Designing a nanobody against a Pseudomonadota helicase

This site on a Pseudomonadota helicase, possibly a single domain of the protein, sets nonpolar helical surface beside loops carrying both kinds of charge. A binder has to cover the oily side chains without stranding charged groups away from water.

Target: MLKFKFLLWAFAQLLRRKIRRDANAARYVASKNLVCQIRTVSGAGRYFVIKDGTVRSFAGLAATPRFTLTFTSAAKGFEILSAKDAQAAFLRGVGSKDLIISGDFREVLWFQGLTAFLQPPKIVLPYDRTVF

Starting nanobody: QVQLQESGGGLVQAGGSLRLSCAASGTISSDDLMGWYRQAPGKEREFVATIILETARYYADSVKGRFTISRDNAKNTVYLQMNSLKPEDTAVYYCAVMRFGRGFIRYWGQGTQVTVSS

This is the structural model for those sequences.
């Protein structure tokens, strides 16, 4: 529980820092207006407000989030969100129903694009892009 | 390298049904997910549906309750059952493989035309 709550809080801080330091991240969020939340079934969670070119988070749950990520437990949420291969862990979690996505999936896709800024750029392989 | 082959499009009257299929040749990464997009004349491509593994299904609001996505992992094939079709569903439907977490489409199919007459 404590590790999960700290991870959610830290996530917002890391995103804000990245937005300040990376012009591509800043452009990605510049015109976005989104409220979303990450929670457990038991009710622990944080919601995130993306507005005015920045990301803020708040303890608790929003009244009308555009989407919600619901983990079956805080332990499972921490495991998935802190995994080395977080994208694969996320998809396996959805498939196993340890993670339930509700709401507007297009906004989930947008949010995952934002979180990609927290990962190091991968080396481009010839098959993944034009050239070299 | 993945190739996507759509089938099942055609002309149908409003209220009718169609079933689209998309067979993938090649290996789909565990970081990727398959789904359907569509593009109506004069509009941008828009998300229609995706399935994660064989269990979790997500839809655009405009198609919820009418469209059902499913997947046969053994055949690397996804399906889109489209019921209660409306003229506004008229579009070219594309199968796609998206890199989750990077937010981009790795592979597009050639598209299949769906036309719903009133």
């Amino acid at each position: 529980m404590l590790k999960f709550k700290f991870l959610l809080w830290a996530f917002a801080q890391l995103l804000r820092r990245k937005i300040r330091r990376d012009a591509n991240a800043a452009r990605y969020v510049a015109s976005k207006n989104l409220v979303c939340q990450i929670r457990t079934v038991s009710g622990a969670g944080r919601y995130f407000v993306i507005k005015d070119g920045t990301v803020r988070s708040f303890a608790g749950l929003a009244a009308t989030p555009r989407f919600t990520l619901t983990f079956t437990s805080a332990a499972k949420g921490f495991e998935i969100l802190s995994a080395k291969d977080a994208q694969a862990a996320f998809l396996r979690g959805v498939g196993s129903k340890d993670l339930i996505i509700s709401g507007d999936f297009r906004e989930v896709l947008w949010f995952q694009g934002l979180t990609a800024f927290l990962q190091p750029p991968k080396i481009v392989l010839p098959y993944d892009r034009t050239v070299f | 390298q993945v190739q996507l082959q759509e089938s099942g499009g055609g002309l149908v009257q409003a209220g009718g049904s169609l079933r689209l299929s998309c067979a993938a040749s090649g290996t789909i990464s565990s970081d990727d997910l398959m789904g359907w997009y569509r593009q109506a004349p004069g509009k941008e491509r828009e998300f229609v549906a995706t399935i994660i593994l064989e269990t979790a299904r997500y839809y655009a609001d405009s198609v919820k309750g009418r469209f059902t996505i499913s997947r046969d992992n053994a055949k690397n094939t996804v399906y889109l059952q489209m019921n209660s079709l409306k003229p506004e569903d008229t579009a070219v439907y594309y199968c796609a493989v998206m890199r989750f977490g990077r937010g981009f489409i790795r592979y597009w199919g050639q598209g299949t035309q769906v036309t719903v007459s009133s």

All structures and outcomes here come from a computer model, with nothing measured in an assay. Numbering runs sequentially along each chain, not by an antibody scheme. Each trial mutates the parent sequence, meaning the best binder so far.

What does I52R/R102V, in the binder's CDR2 and CDR3 loops, do?

Prediction: Modelled affinity falls sharply. Binder I52 rests against target L91 and V94, while R102 only grazes the target. The variant has no reliable placement. A charge on that nonpolar patch is a plausible cause, but the two mutations cannot be separated.

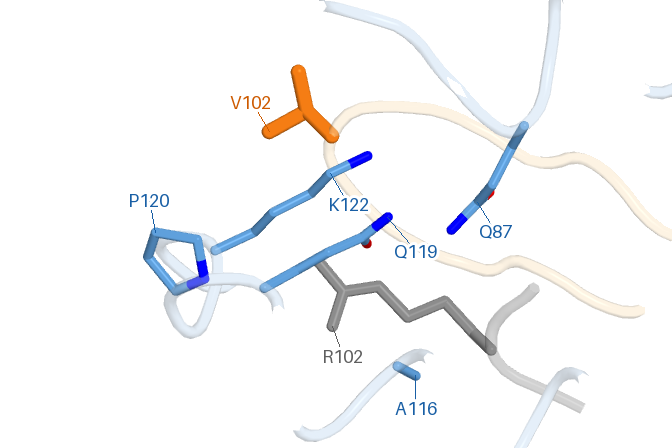
R102V overlaid on the earlier pose, with the old side chain gray, the new one orange, and target residues including A116, Q119 and K122 blue. Here and below, any dashes link polar atoms that lie close in one sampled model; only those that persist from model to model count as bonds in the text.

How does Y58H in CDR2 fare?

Prediction: Computed affinity falls steeply. The tyrosine covers target V94, I101 and F105, and with histidine the model cannot settle on a binding arrangement. A smaller, more polar ring probably suits this surface poorly.

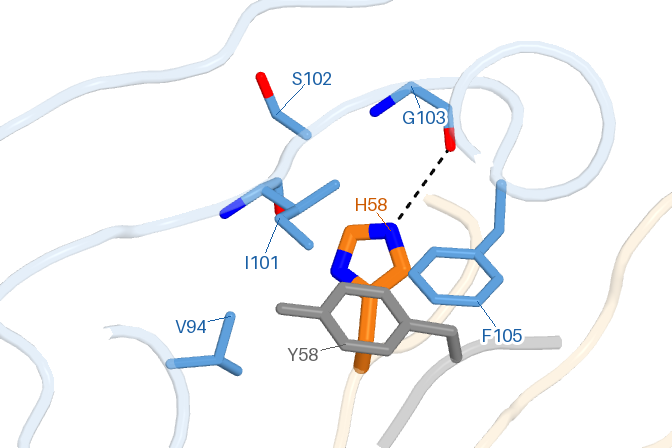
Y58H with target V94, I101 and F105.

What follows from the CDR3 charge reversal R99E?

Prediction: Expected affinity holds about steady, and the parent sequence stays. A like-charge encounter with target K122 becomes a salt bridge, but binder L53 and T55 lose their contacts with target G95. The gain and losses may cancel.

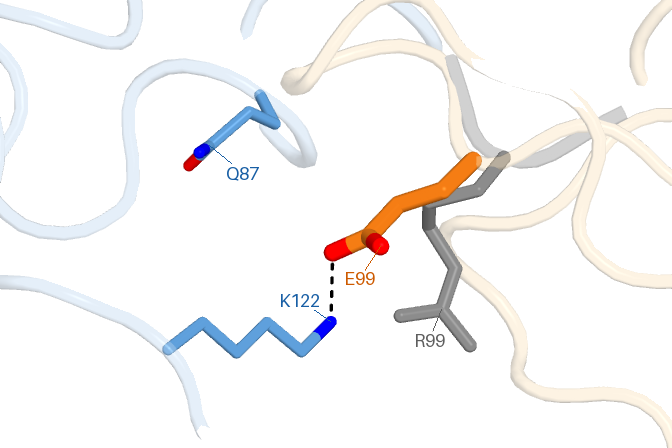
R99E with target Q87 and K122.

What happens with I52L in CDR2?

Prediction: There is a large fall in predicted affinity. Isoleucine's packing against target L91 and V94 gives way to an uncertain placement. Leucine is just as large and similarly nonpolar, so where the side chain branches seems to matter.

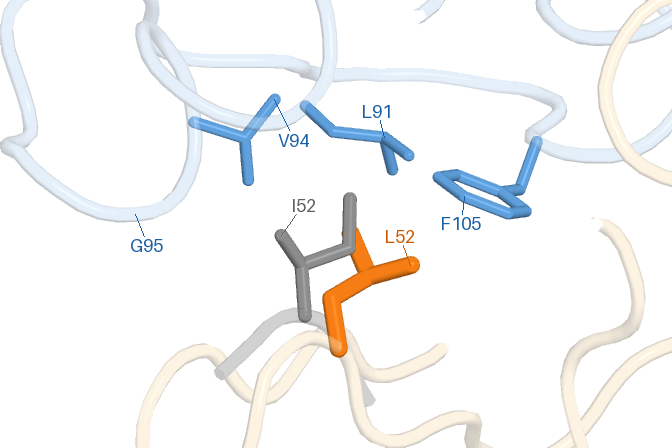
I52L with target L91, V94 and F105.

How does F104V/I105F in CDR3 compare?

Prediction: Modelled affinity rises, and this becomes the parent sequence. Neither old residue keeps a steady contact. Now binder V104 brushes target Y28, L109 and G113, and binder F105 lies against target R129, possibly a favorable pairing of ring and cation. The pose shifts: binder D31 and F100 reach target Q87, binder I52 reaches target F105, and F100 leaves target F90 and L91. Neither mutation can take sole credit.

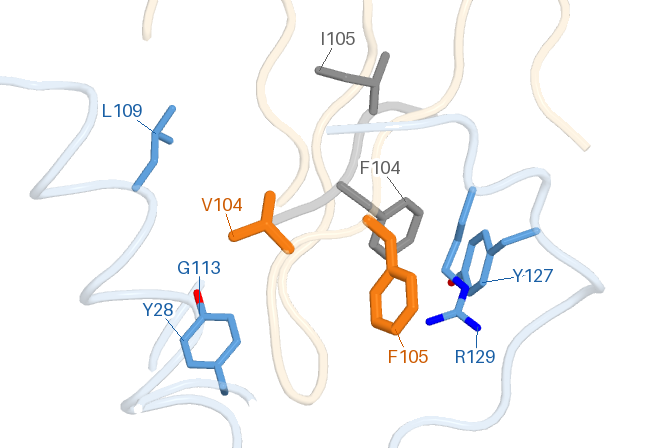
F104V/I105F with target Y28, L109 and R129.

What is the effect of Y58M in CDR2?

Prediction: Computed affinity falls. Methionine meets target I101 and F105 just as tyrosine does, so the contacts leave this unexplained. Together with the histidine result, it suggests a preference for a broad aromatic ring.

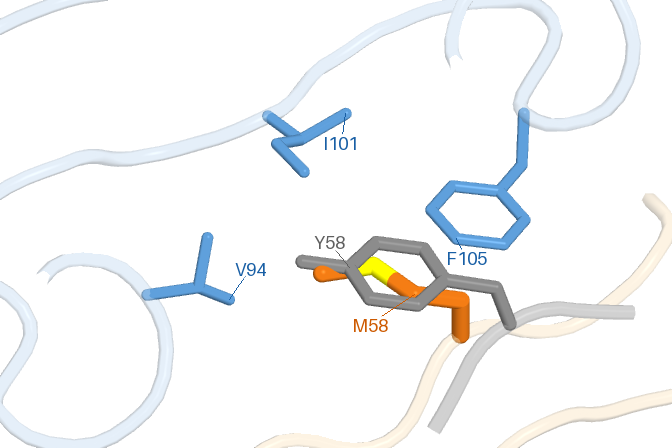
Y58M with target V94, I101 and F105.

Where does G103L in CDR3 lead?

Prediction: It brings a fall in expected affinity. Leucine packs against target Y28, L109 and G113, but glycine's backbone hydrogen bond to G113 disappears. Binder R102 also loses its salt bridge to target D22 and its contact with F117. The added bulk may displace the loop.

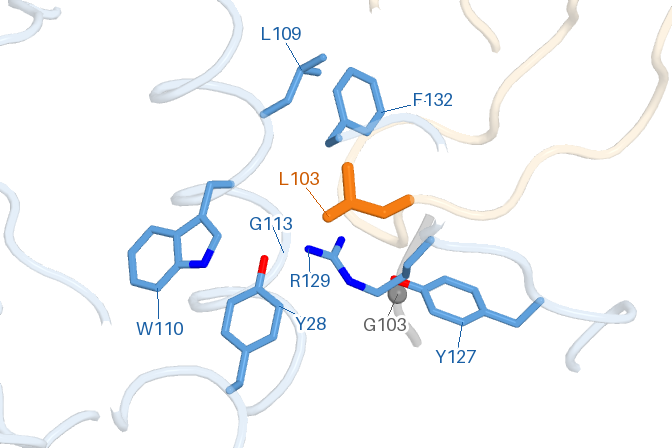
G103L near target Y28, L109 and G113, with the old binder overlaid on the new pose.

What does I52V/R106Y, spanning CDR2 and CDR3, change?

Prediction: Modelled affinity is little changed, and neither mutation is kept. Valine retains target L91 and V94 but loses target F105, while binder position 106 makes only glancing contacts before and after. The binder framework gains contacts with target R106. Valine may be tolerated because, like isoleucine, it branches at the beta carbon.

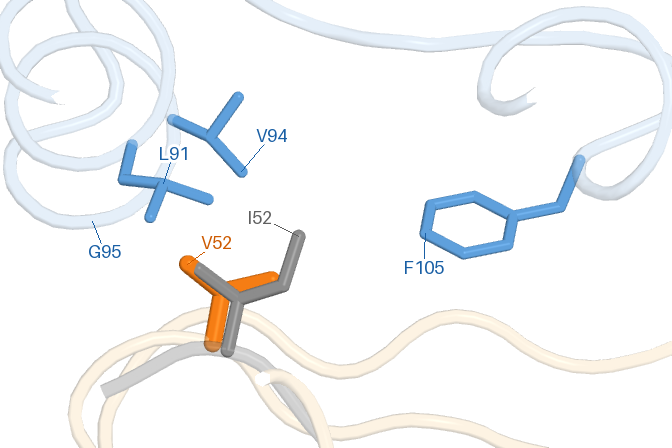
I52V with target L91, V94 and F105.

How does the design respond to V104L in CDR3?

Prediction: Computed affinity stays about level, so valine remains. Light touches on target Y28, L109 and G113 become firmer packing on L109, with no evident benefit.

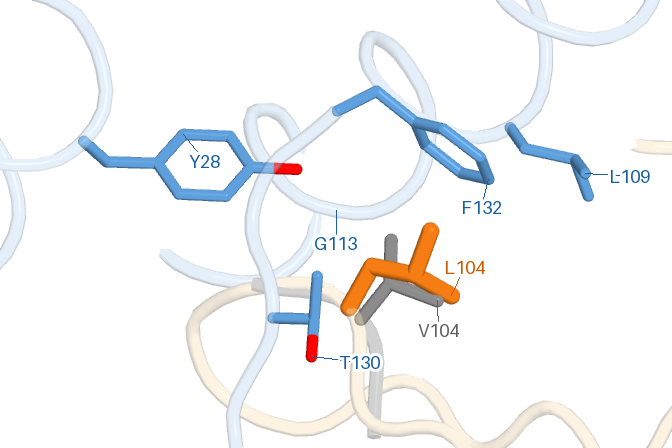
V104L with target Y28, L109 and G113.

What comes of R102F/F105Y in CDR3?

Prediction: Expected affinity falls. Binder F102 still lies against target F117 and P121, but lacks arginine's salt bridge to D22 and hydrogen bond to the Q119 backbone. Binder Y105 keeps target R129, while binder D31 loses target Q87 and K122. The missing polar contacts may be responsible, though neither mutation is tested alone.

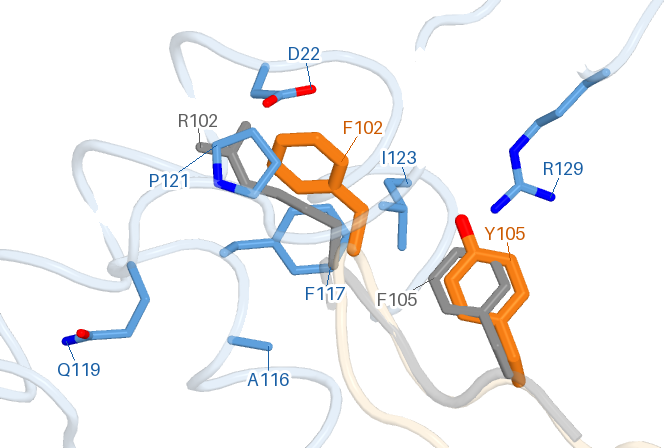
R102F/F105Y with target D22, F117, P121 and R129.

How does L53G in CDR2 turn out?

Prediction: Modelled affinity rises, and glycine joins the parent sequence. Leucine only skims target L91, R92 and G95, and glycine just grazes G95. The contacts do not explain the gain, though glycine might let the loop settle more easily.

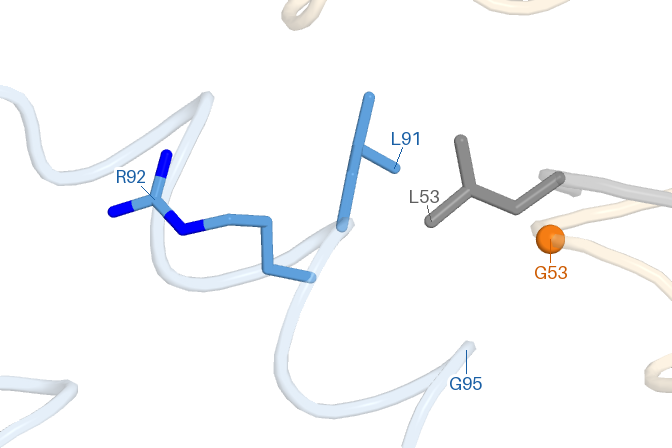
L53G with target L91, R92 and G95.

What happens when CDR3 carries R102Y/R106I?

Prediction: Computed affinity falls a long way. In the parent sequence, binder R102 pairs with target D22 and rests on F117 and P121, while binder R106 meets target F132. The variant cannot be placed with confidence. Losing the salt bridge may contribute.

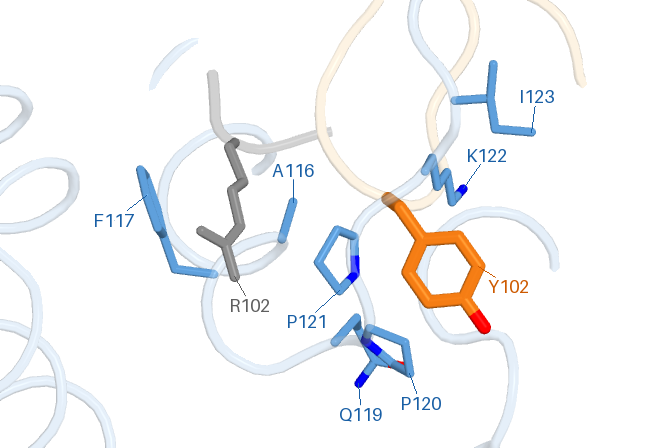
R102Y overlaid on the earlier pose, near target F117, Q119 and P121.

What does D32M/Y107H, in CDR1 and CDR3, bring?

Prediction: Expected affinity rises, and both mutations enter the parent sequence. Binder position 32 scarcely reaches target L91 either way. Binder H107 keeps tyrosine's contact with target Y127 but drops D128. These contacts offer no clear explanation. Removing a charge near nonpolar surface could help, but either mutation may be responsible.

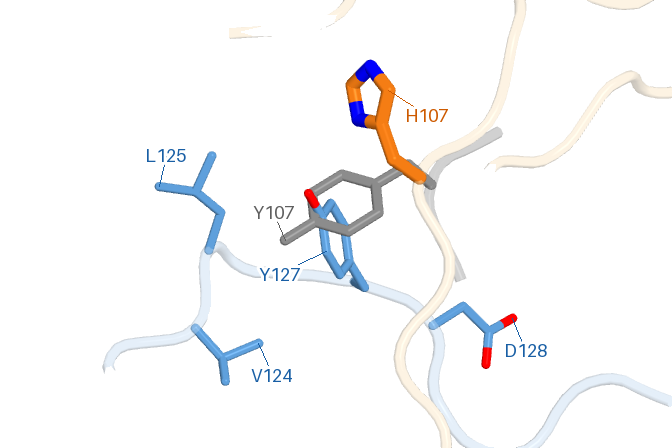
Y107H with target V124, Y127 and D128.

How does V104L/R106Y in CDR3 perform?

Prediction: The pair makes modelled affinity fall. Binder position 104 stays on target L109. Binder Y106 replaces arginine's faint contacts with a backbone hydrogen bond to target D128 and packing on T130 and F132. The fall is unexplained, and shows that added contacts need not improve a design.

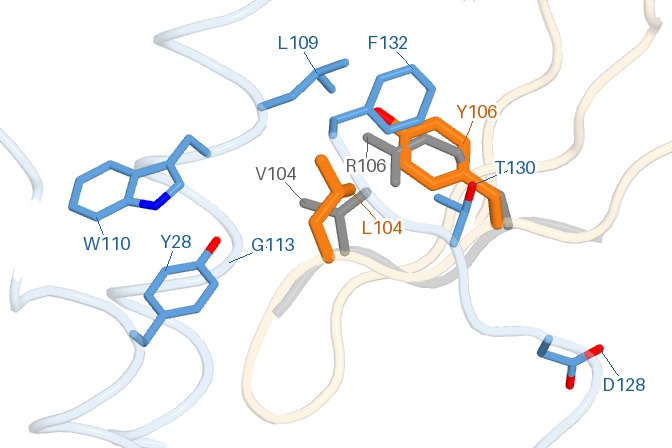
V104L/R106Y with target L109, D128, T130 and F132.

What results from G103F in CDR3?

Prediction: Computed affinity falls. The ring reaches target Y28 and F132, but the backbone hydrogen bond to target G113 is lost. As with leucine, new packing apparently cannot replace the close backbone approach that glycine allows.

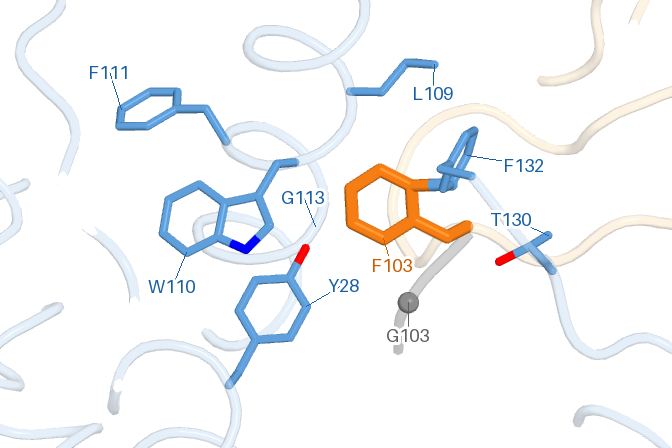
G103F near target Y28, G113 and F132, with the old binder overlaid on the new pose.

Where does D31V/I52H, in CDR1 and CDR2, leave the design?

Prediction: Expected affinity falls heavily. The pose shifts, and binder V31 keeps target A88 but loses Q87 and the K122 salt bridge. Binder H52 retains target L91 and V94 and hydrogen bonds to the L91 backbone, yet loses target F105. Either loss could matter.

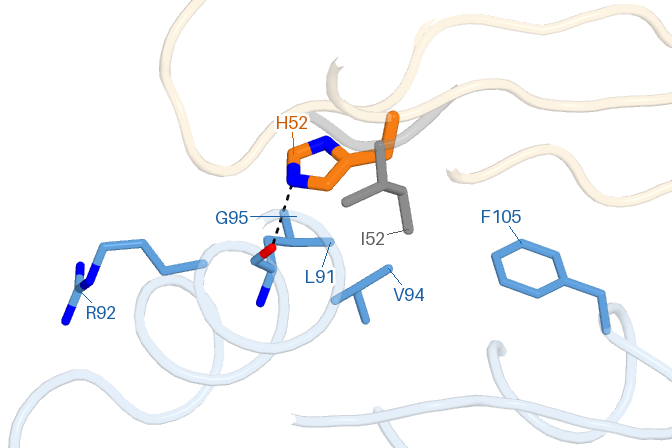
I52H with target L91, V94 and F105.

What does R102L in CDR3 do?

Prediction: Modelled affinity falls. Leucine merely brushes target A116, giving up arginine's salt bridge to D22 and packing on F117 and P121. Binder G103 also loses its bond to target G113. Arginine appears to anchor this loop despite the nearby positive charge of target K18.

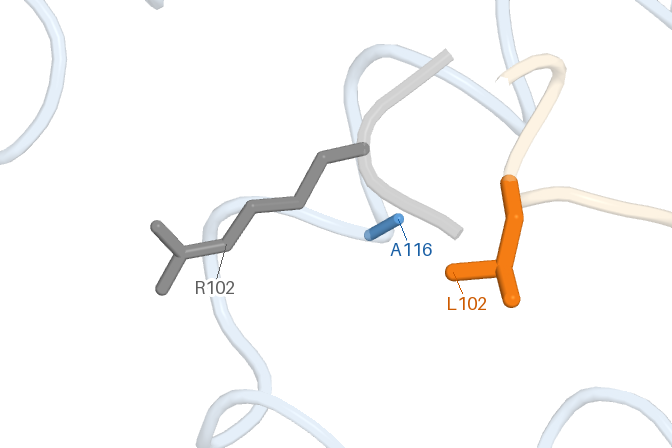
R102L near target A116, with the old binder overlaid on the new pose.

How does L33R/R102G, in CDR1 and CDR3, fare?

Prediction: A steep fall in computed affinity follows. Binder L33 had covered target L91, and binder R102 had engaged target D22, F117 and P121, but now no dependable complex emerges. Charging a nonpolar contact and removing the arginine could both contribute.

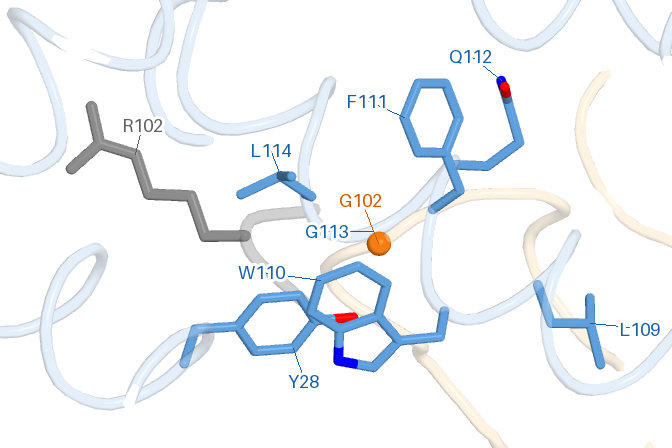
R102G overlaid on the earlier pose, with target Y28, L109 and G113.

The best design carries D32M/L53G/F104V/I105F/Y107H. Its predicted affinity is far above that of the start, and its interface is modelled with confidence.

Final nanobody: QVQLQESGGGLVQAGGSLRLSCAASGTISSDMLMGWYRQAPGKEREFVATIIGETARYYADSVKGRFTISRDNAKNTVYLQMNSLKPEDTAVYYCAVMRFGRGVFRHWGQGTQVTVSS

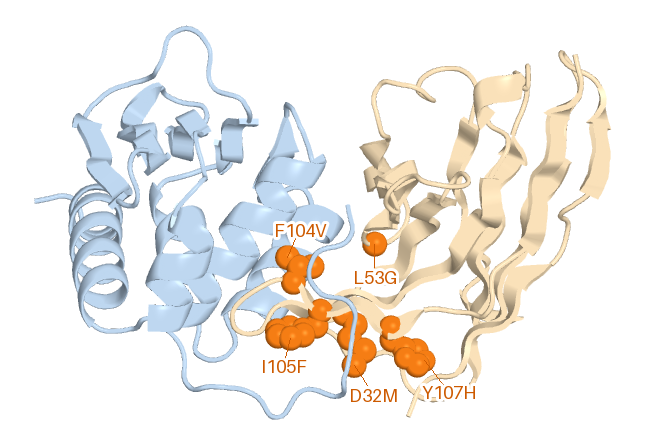
The whole final complex, with the target pale blue, the binder pale orange, and side chains that differ from the start as orange spheres.

The predictions favor a largely nonpolar face, formed by binder L33, F47, T50, I52 and Y58, over target L91, V94, I101 and F105. Position 52 appears to need a beta-branched hydrophobic residue, and tyrosine does best among those tried at 58. Glycine is preferred to leucine at 53.

In CDR3, binder M98, F100 and V104 gather around target L109. The predictions favor arginine at 102, which offers both a charge for target D22 and a long chain for F117 and P121, followed by glycine at 103 for the backbone bond to target G113. Binder rings F105 and H107 meet target V124, R129 and Y127, while binder D31 in CDR1 pairs with target K122, although their separate contributions are untested.

The changes to avoid are bulk at binder position 103, loss of the arginine at 102, leucine at 52, and histidine or methionine at 58. Paired mutations also caution against charged or polar side chains at 33 and 52. An extra contact or salt bridge is not enough to raise predicted affinity, so each should be weighed against what changes elsewhere in the interface.